# Designing a minibinder for a phage terminase small subunit

The target is a P27 family phage terminase small subunit from Burkholderiales, or possibly one domain of it. Its binding site spans several helices and nearby loops, mixing hydrophobic side chains with lysines and arginines.

Target sequence: MKKSDPRPPAHLSAAAKKLWAKLLDDYALDDAAGQLLLQSACEAYDRLQEARRVLDKEGAVVKDRWGQAKPHPAAGIERDARSQMHSALRLMKLAPGDLGGD

The starting design, a helical minibinder of 92 residues: SFSEIKATAKRVLALLESGDFDDDEIEDLLHRLLDLVAEDDEEEEEDDEEADEISRLVIKALIYFVFYEEAKDDDEKEAIKALIKRALAKIA

A model of the two together, with the target as the first chain:
Amino acid sequence: MKKSDPRPPAHLSAAAKKLWAKLLDDYALDDAAGQLLLQSACEAYDRLQEARRVLDKEGAVVKDRWGQAKPHPAAGIERDARSQMHSALRLMKLAPGDLGGD
Amino acid sequence: SFSEIKATAKRVLALLESGDFDDDEIEDLLHRLLDLVAEDDEEEEEDDEEADEISRLVIKALIYFVFYEEAKDDDEKEAIKALIKRALAKIA
């Protein structure tokens, strides 16, 4: 990050702030729409990582109060957070057929 | 670790080159790469230019994959897949 770059929202995790900075460095996201999408992507990333941490600790399958196996609620959270992250990235138009040399 | 990052990137490359892959498997491996580069970034000093470049390539590959899944045109899908492969080849 350099010069007058917008600062990441304070509530993002350290890892999400690093993602925010790398996206802002590499892509032109400093306008209002870009900033909103960038924040949404980074918030989703935080929720994704929290859901993964819960699943790693508690397992992907739990029993309901009737003893029936069901997916851990965090599995749905992980899926939804990943979907939100990808939707935000898509709306940023970061690679709309841009084939500049990688 | 760099060795895990490179092995995972090679696996995604092999899957993409085979043409016989499940989109969900590619997505999962790309998110694993993102996690692996985030772990390395937390551990070391900020002057590690190689780690920064690898992290940016993984992020770029994930962004390309997001567009790959949305694309309906076979030519567009192939062009985006080539971009993913180029980014990952620089890592592996």
């Amino acid at each position: 990050m350099k010069k007058s770059d917008p600062r990441p929202p304070a509530h993002l995790s350290a890892a999400a702030k690093k993602l925010w900075a790398k996206l802002l460095d590499d892509y032109a996201l400093d306008d209002a729409a870009g900033q909103l999408l960038l924040q949404s992507a980074c918030e989703a990333y935080d929720r994704l990582q929290e859901a993964r941490r819960v699943l790693d600790k508690e397992g992907a399958v739990v029993k309901d109060r009737w003893g029936q196996a069901k997916p851990h609620p965090a599995a749905g959270i992980e899926r939804d957070a990943r979907s939100q992250m990808h939707s935000a990235l898509r709306l940023m138009k970061l690679a709309p057929g841009d084939l500049g040399g990688d | 670790s760099f060795s895990e990052i490179k092995a995972t990137a090679k696996r995604v490359l092999a899957l993409l080159e085979s043409g016989d892959f499940d989109d969900d498997e590619i997505e999962d491996l790309l998110h694993r790469l993102l996690d692996l580069v985030a772990e390395d970034d937390e551990e070391e000093e900020e002057d590690d230019e190689e780690a920064d470049e690898i992290s940016r390539l993984v992020i770029k590959a994930l962004i390309y994959f997001v567009f790959y899944e949305e694309a309906k045109d076979d030519d567009e899908k192939e062009a985006i897949k080539a971009l993913i492969k180029r980014a990952l080849a620089k890592i592996a």

Nothing here is measured in a lab; all structures and effects on binding are a model's predictions. Each mutant is made from the best design so far, and its changes carry forward only if it does better.

## The faces of helices 2 and 3

The first mutant is p.His31Glu/p.Val37Thr, on binder helix 2. His31 rests against target Arg82 and hydrogen-bonds to target His86, while Val37 makes no lasting contact. When you put these changes into the binder, predicted affinity falls. The model cannot place the mutant with confidence, perhaps because glutamate cannot reproduce the packing of the histidine ring.

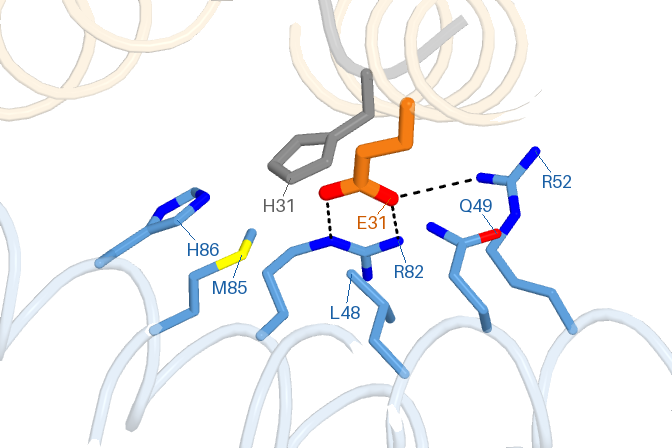
Binder change p.His31Glu, with the old side chain in gray, the new one in orange, and target residues including Arg82 and His86 in blue. Here and below, any dashes link polar atoms that lie close in one sampled model; only those that persist from model to model count as bonds in the text.

In p.Glu27Lys/p.Val66Ala, the binder gives up a helix 2 glutamate that pairs with target Arg82 and a helix 3 valine that leans on target His86 and Arg90. The prediction: a much worse binder. No reliable complex emerges. Lysine probably repels the arginine and alanine may leave a gap, but the two effects cannot be separated.

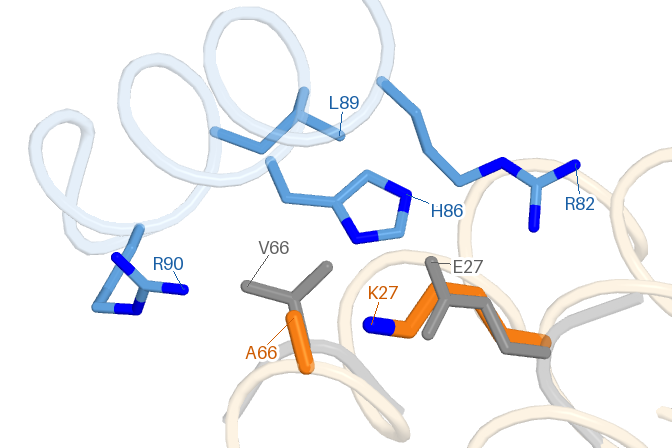
Binder changes p.Glu27Lys/p.Val66Ala beside target Arg82, His86, Leu89 and Arg90.

Next, p.Tyr64Phe/p.Ala87Asp alters a helix 3 tyrosine that grazes target Asp98 and a helix 4 alanine with no stable target contact. For this variant, computed affinity declines. Its placement is uncertain, and the old contacts offer little explanation.

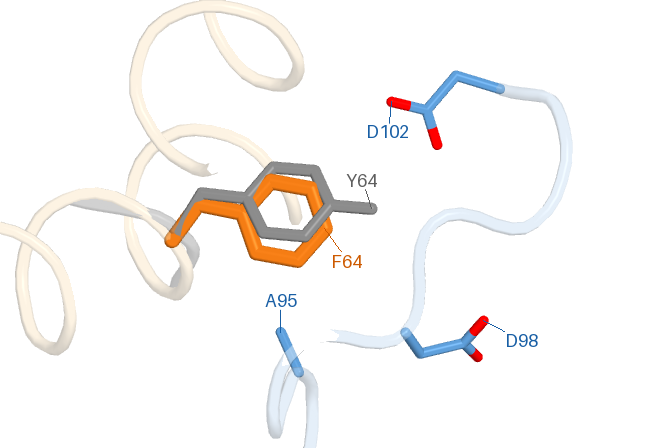
Binder change p.Tyr64Phe near target Ala95, Asp98 and Asp102.

The mutant p.Asp41Ala/p.Ile59Ala/p.Val66Ala trims three side chains. Binder Asp41 forms a salt bridge with target Lys22, binder Ile59 lies against target Leu19 and Lys22, and binder Val66 meets target His86 and Arg90. With these alanines in place, predicted affinity falls steeply. The model finds no convincing fit, plausibly because a charge pair and hydrophobic packing disappear together.

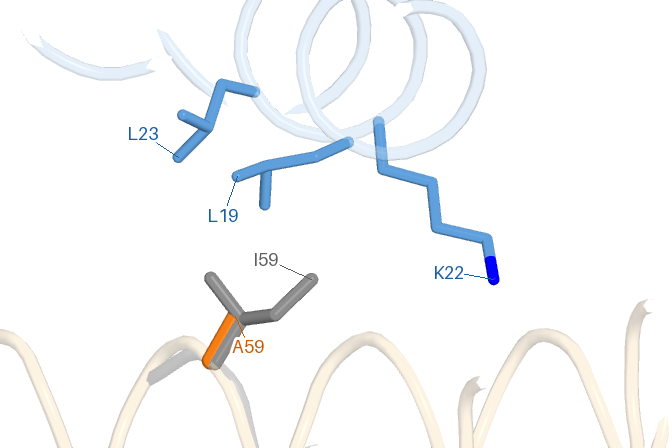
Binder change p.Ile59Ala opposite target Leu19, Lys22 and Leu23.

In p.Ala38Asp/p.Val66Ala, that same valine change joins one at binder Ala38, which brushes target Tyr45. The modelled result: a far weaker binder, with no dependable pose. Every large loss so far includes p.Val66Ala, which suggests that bulk matters there, although it is never changed alone.

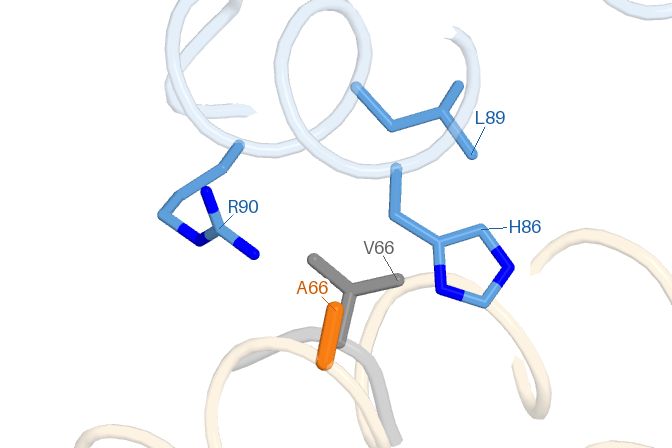
Binder change p.Val66Ala with target His86, Leu89 and Arg90.

## Charged positions along the interface

The mutant p.Asp28Arg/p.Arg56Gln/p.Leu62Met alters two charges. Binder Asp28 pairs with target Arg82, and binder Arg56 with target Asp25 and Asp26, while binder Leu62 only skims target Met85 and His86. For this variant, predicted affinity improves, making it the best design so far.

The binder shifts on the site. Its Arg28 forms a salt bridge with target Asp56, despite lying against the target's positive Arg52. The new glutamine rests on target Lys22, and the flexible methionine on target Tyr45. Binder His31 also trades its hydrogen bond to target His86 for one to target Gln49. The gain may come from this overall reseating, and no single change can claim it.

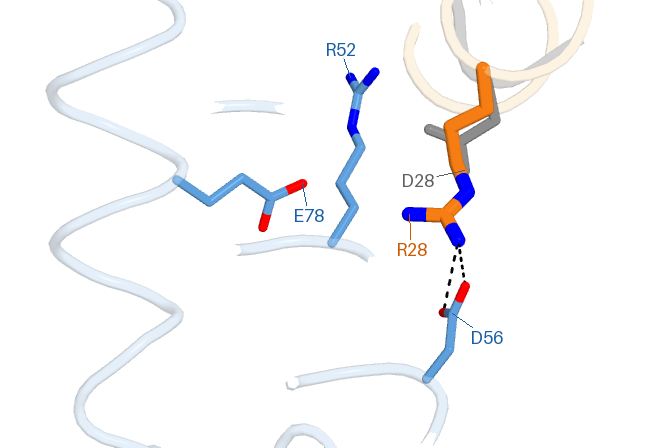
Binder change p.Asp28Arg among target Arg52, Asp56 and Glu78.

On this new background, p.Gln56Lys/p.Ile80Arg replaces the glutamine resting on target Lys22 and a helix 4 isoleucine with no regular target partner. When you make both changes, expected affinity drops sharply. The binder has no clear docking position. Two lysines may repel each other, and the arginine could also disturb the binder's own fold.

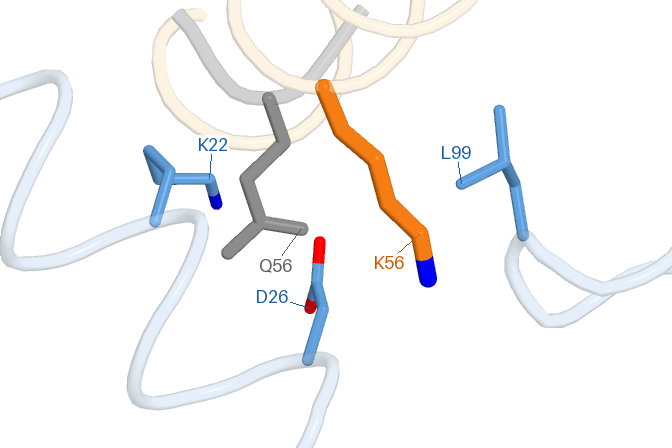
Binder change p.Gln56Lys near target Lys22, Asp26 and Leu99.

Next comes p.Ser55Tyr/p.Glu70Asp, on helix 3. The serine sits against target Lys18, and the glutamate forms a salt bridge with target Arg90. The prediction: a much poorer binder. The model cannot settle on a complex. Tyrosine may be too large for the serine's space, and aspartate may be too short to reach the arginine.

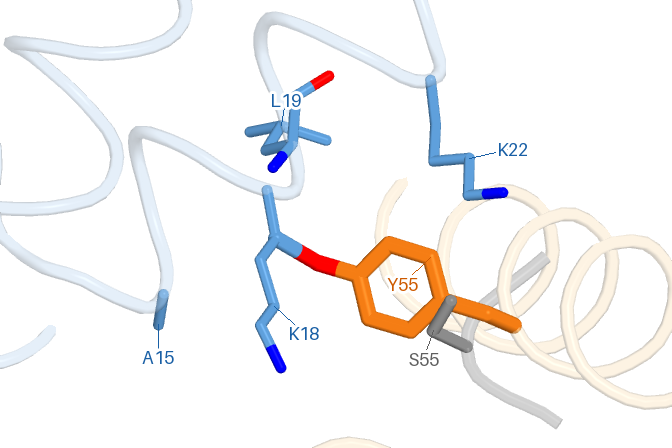
Binder change p.Ser55Tyr beside target Ala15, Lys18, Leu19 and Lys22.

## The middle and end of helix 3

In p.Asp24Ala/p.Ile63Arg, both old residues make only light contact, the aspartate with target Arg82 and the isoleucine with target Leu23. For this variant, modelled affinity declines greatly, and no trustworthy pose appears. In the starting design, binder Ile63 nestles against target Tyr27, Leu89 and Leu94, so arginine probably brings a charge into hydrophobic surroundings.

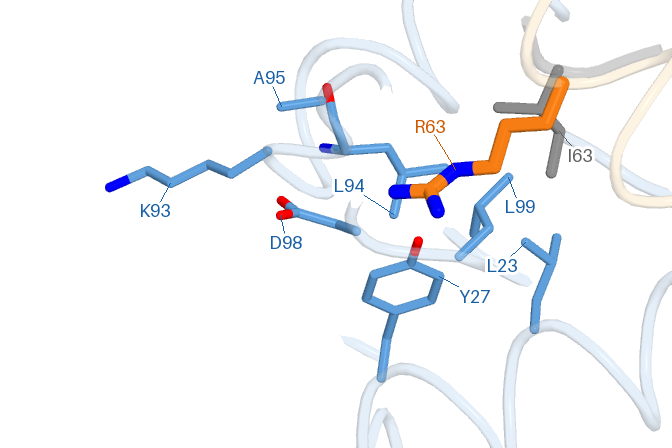
Binder change p.Ile63Arg with target residues including Leu23, Tyr27 and Leu94.

The mutant p.Ile63Asn/p.Tyr64Phe revisits the isoleucine near target Leu23, along with its neighbour, which now has no persistent target contact. When you introduce the pair, predicted affinity plunges, and the placement is again unresolved. Asparagine is small and neutral, so the likely problem it shares with arginine is polarity, though the tyrosine change may contribute.

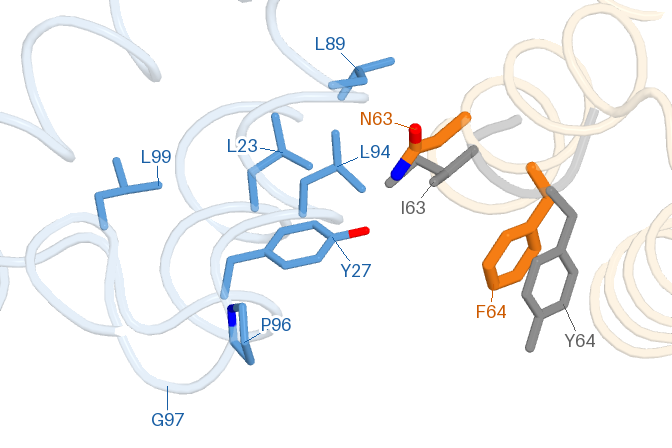
Binder changes p.Ile63Asn/p.Tyr64Phe near target Leu23, Tyr27, Leu89, Leu94 and Pro96.

Farther along, p.Glu69Tyr/p.Glu70Trp replaces glutamates that pair with target Arg82 and Arg90, respectively. The computed result: essentially no change in binding, so the glutamates stay. The tyrosine lies against target Arg82 and His86, while the tryptophan hydrogen-bonds to that histidine and rests on target Arg90. Aromatic rings often pack well with arginine, which may offset the lost salt bridges.

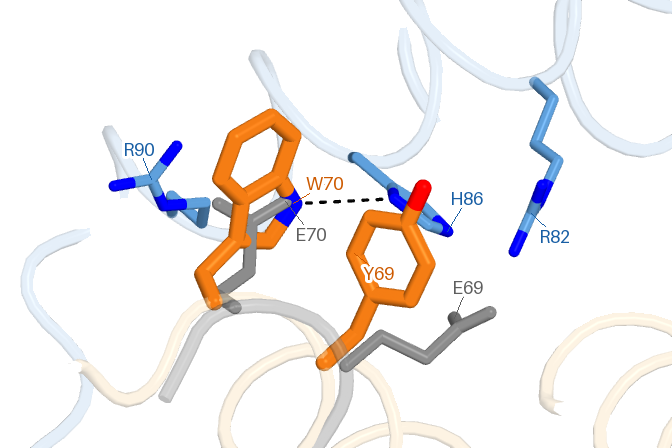
Binder changes p.Glu69Tyr/p.Glu70Trp opposite target Arg82, His86 and Arg90.

## Around target Lys22 and Tyr45

In p.Leu13Ile/p.Gln56Arg, the helix 1 leucine has no steady hold on the target, and the glutamine rests on target Lys22. For this variant, predicted affinity declines. The restored arginine only grazes target Asp26, the pose shifts, and binder Glu27 loses its bonds to target Arg82 and His86. As with lysine, a positive charge at binder position 56 seems less suitable than glutamine.

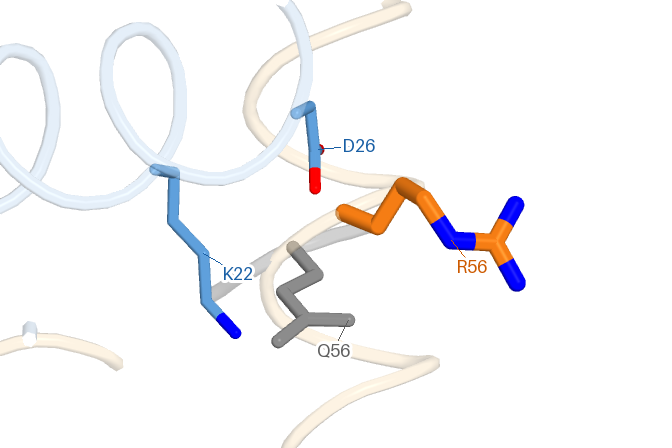
Binder change p.Gln56Arg beside target Lys22 and Asp26.

The mutant p.Leu34Ala/p.Glu69Lys shortens a leucine tucked against target Ala15, Lys18 and Tyr45, and reverses the charge paired with target Arg82. When you put both into the binder, computed affinity falls a long way. No well-defined complex forms. Lost hydrophobic packing, charge repulsion or both could be responsible.

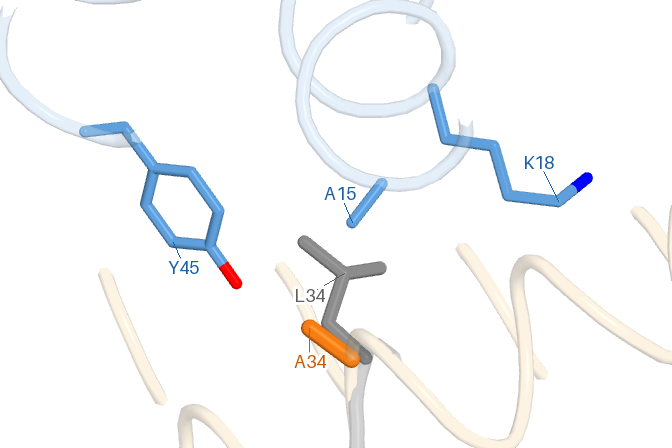
Binder change p.Leu34Ala among target Ala15, Lys18 and Tyr45.

Nearby on helix 2, p.Arg32Asp/p.Asp35Glu changes an arginine with no stable target contact and an aspartate that just reaches target Ala15 and Tyr45. The prediction: a better binder, and both changes join the best design so far. Binder Glu35 now presses against target Tyr45 and hydrogen-bonds to it, probably thanks to its extra carbon. Binder Asp32 finds no partner, though its charge may suit this basic site from a distance.

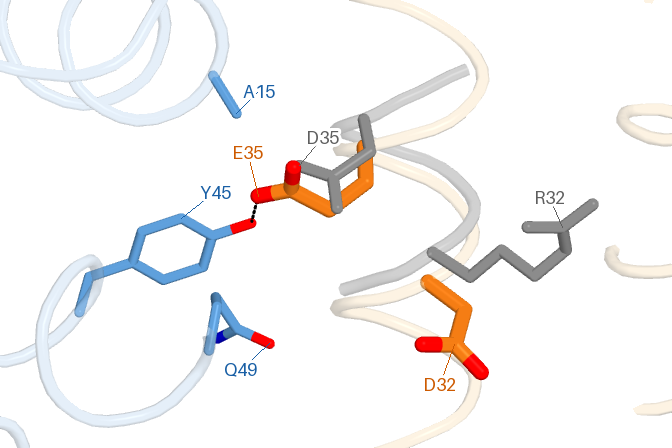
Binder changes p.Arg32Asp/p.Asp35Glu with target Ala15, Tyr45 and Gln49.

Next, p.Ile59Val/p.Glu76Lys alters an isoleucine spanning target Lys18, Leu19 and Lys22, plus a helix 4 glutamate outside the steady interface. For this variant, expected affinity declines. Valine keeps only the contact with target Lys22, so the isoleucine's extra reach probably matters. Binder Glu27 and His31 also lose hydrogen bonds.

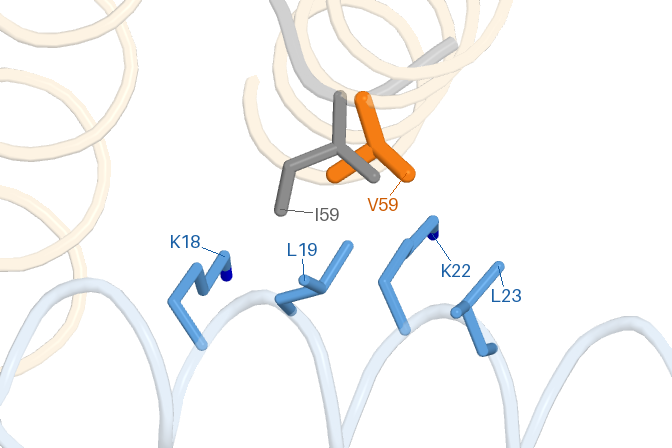
Binder change p.Ile59Val opposite target Lys18, Leu19, Lys22 and Leu23.

## The target's loop and its arginine-rich face

In p.Ser55Tyr/p.Phe67His, the old serine brushes target Lys18, and the phenylalanine covers the target loop at Leu94, Ala95 and Pro96. When you make these changes, predicted affinity falls heavily, leaving no credible pose. Histidine is probably too polar for that loop, but p.Ser55Tyr now appears in a second large loss and is equally suspect.

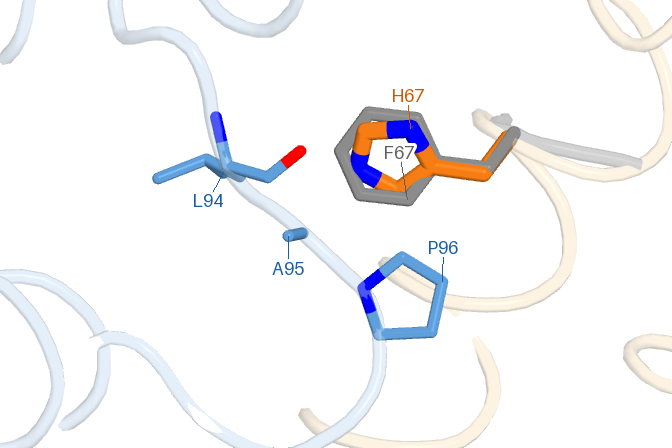
Binder change p.Phe67His beside target Leu94, Ala95 and Pro96.

The mutant p.Glu27Ser/p.Leu30Ile/p.Ser55Ala removes a glutamate bonded to target Arg82 and His86. The leucine has no regular target contact, and the old serine lightly meets target Lys18. The modelled result: a worse binder. The new serine hydrogen-bonds to target Arg52, while binder His31 swaps its bonds to target Gln49 and Arg52 for one to target Tyr45. This rearrangement apparently does not repay the lost salt bridge.

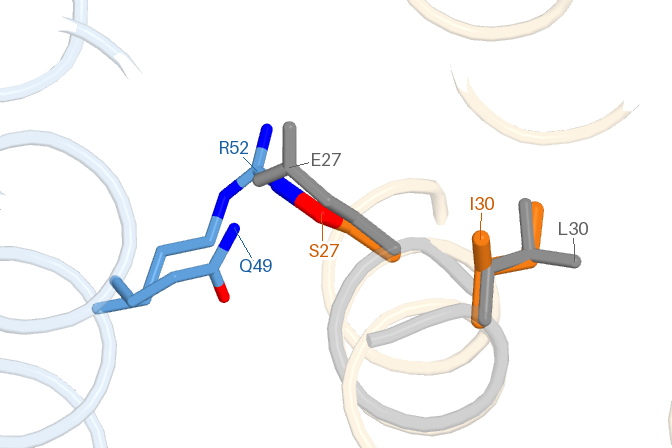
Binder changes p.Glu27Ser/p.Leu30Ile with target Gln49 and Arg52.

In p.Asp24Glu/p.Glu69Arg, the aspartate skims target Arg82 and the glutamate now only grazes target His86. For this variant, predicted affinity holds about steady, and neither change is kept. Binder Glu24 meets target Arg52 but approaches the target's negative Glu78. Binder Arg69 pairs with that glutamate but lies against target Arg82. Attraction and repulsion may roughly cancel at both positions.

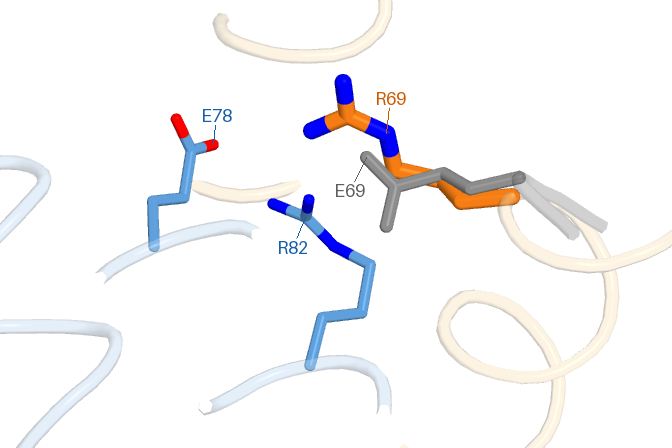
Binder change p.Glu69Arg near target Glu78 and Arg82.

The mutant p.His31Leu/p.Val66Ile/p.Glu69Asn replaces a histidine that sits against target Tyr45 and Met85 and hydrogen-bonds to target Gln49 and Arg52. The valine rests on target His86, which the glutamate hardly reaches. When you put all three changes in, computed affinity falls sharply. Leucine still packs, and its backbone bonds to target Gln49, but its side chain cannot form hydrogen bonds. Binder Glu35 and Met62 also lose their packing against target Tyr45. Since isoleucine keeps the valine's contact and asparagine gives up only a faint one, losing the histidine is the likeliest cause.

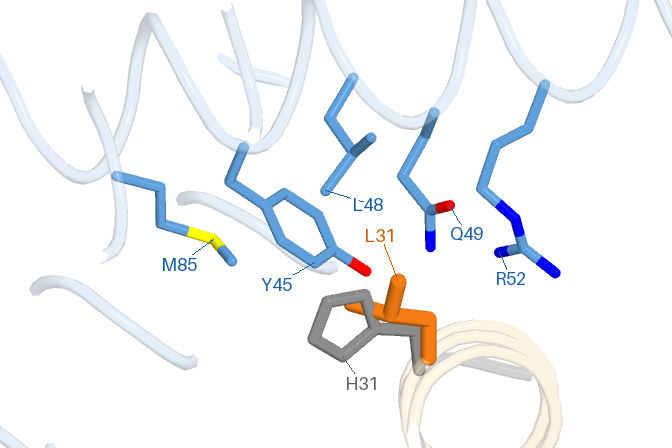
Binder change p.His31Leu among target Tyr45, Leu48, Gln49, Arg52 and Met85.

## The whole interface

The best design overall carries p.Asp28Arg/p.Arg32Asp/p.Asp35Glu/p.Arg56Gln/p.Leu62Met and is predicted to bind far better than the starting design.

Final sequence: SFSEIKATAKRVLALLESGDFDDDEIERLLHDLLELVAEDDEEEEEDDEEADEISQLVIKAMIYFVFYEEAKDDDEKEAIKALIKRALAKIA

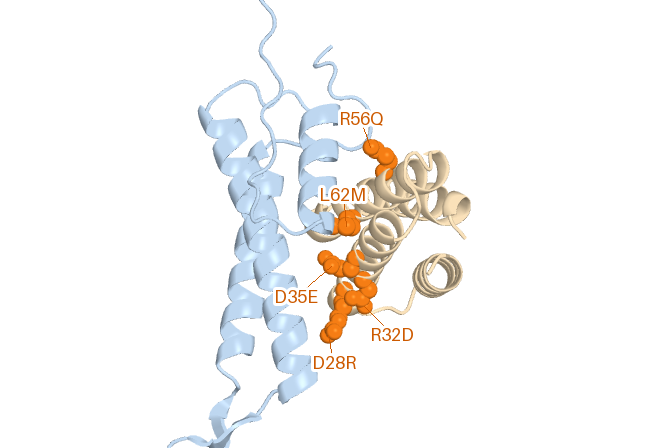
The final complex, with the target in pale blue, the binder in pale orange, and side chains that differ from the start as orange spheres.

Because every mutant combines changes, the preferences of single positions remain inferences. On binder helix 2, the predictions favor a polar network: Glu27 for target Arg82 and His86, Arg28 for target Asp56, and His31 for target Gln49 and Arg52. Target Tyr45 is best surrounded by that histidine, the binder's hydrophobic Leu34 and Met62, and an acid long enough to reach it from position 35.

On binder helix 3, they favor substantial hydrophobic side chains: Ile59 by target Leu19, Ile63 among the target's leucines, Val66 on target His86, and the aromatic Tyr64 and Phe67 on the loop around target Pro96. Neutral Gln56 suits target Lys22. Binder Asp41 and Glu70 add salt bridges to target Lys18 and Arg90, though aromatic residues at binder positions 69 and 70 together do about as well.

The predictions argue against shrinking the binder's hydrophobic contacts or making them polar, placing a positive charge at position 27 or 56, putting a bulky ring at 55, and giving up the histidine at 31.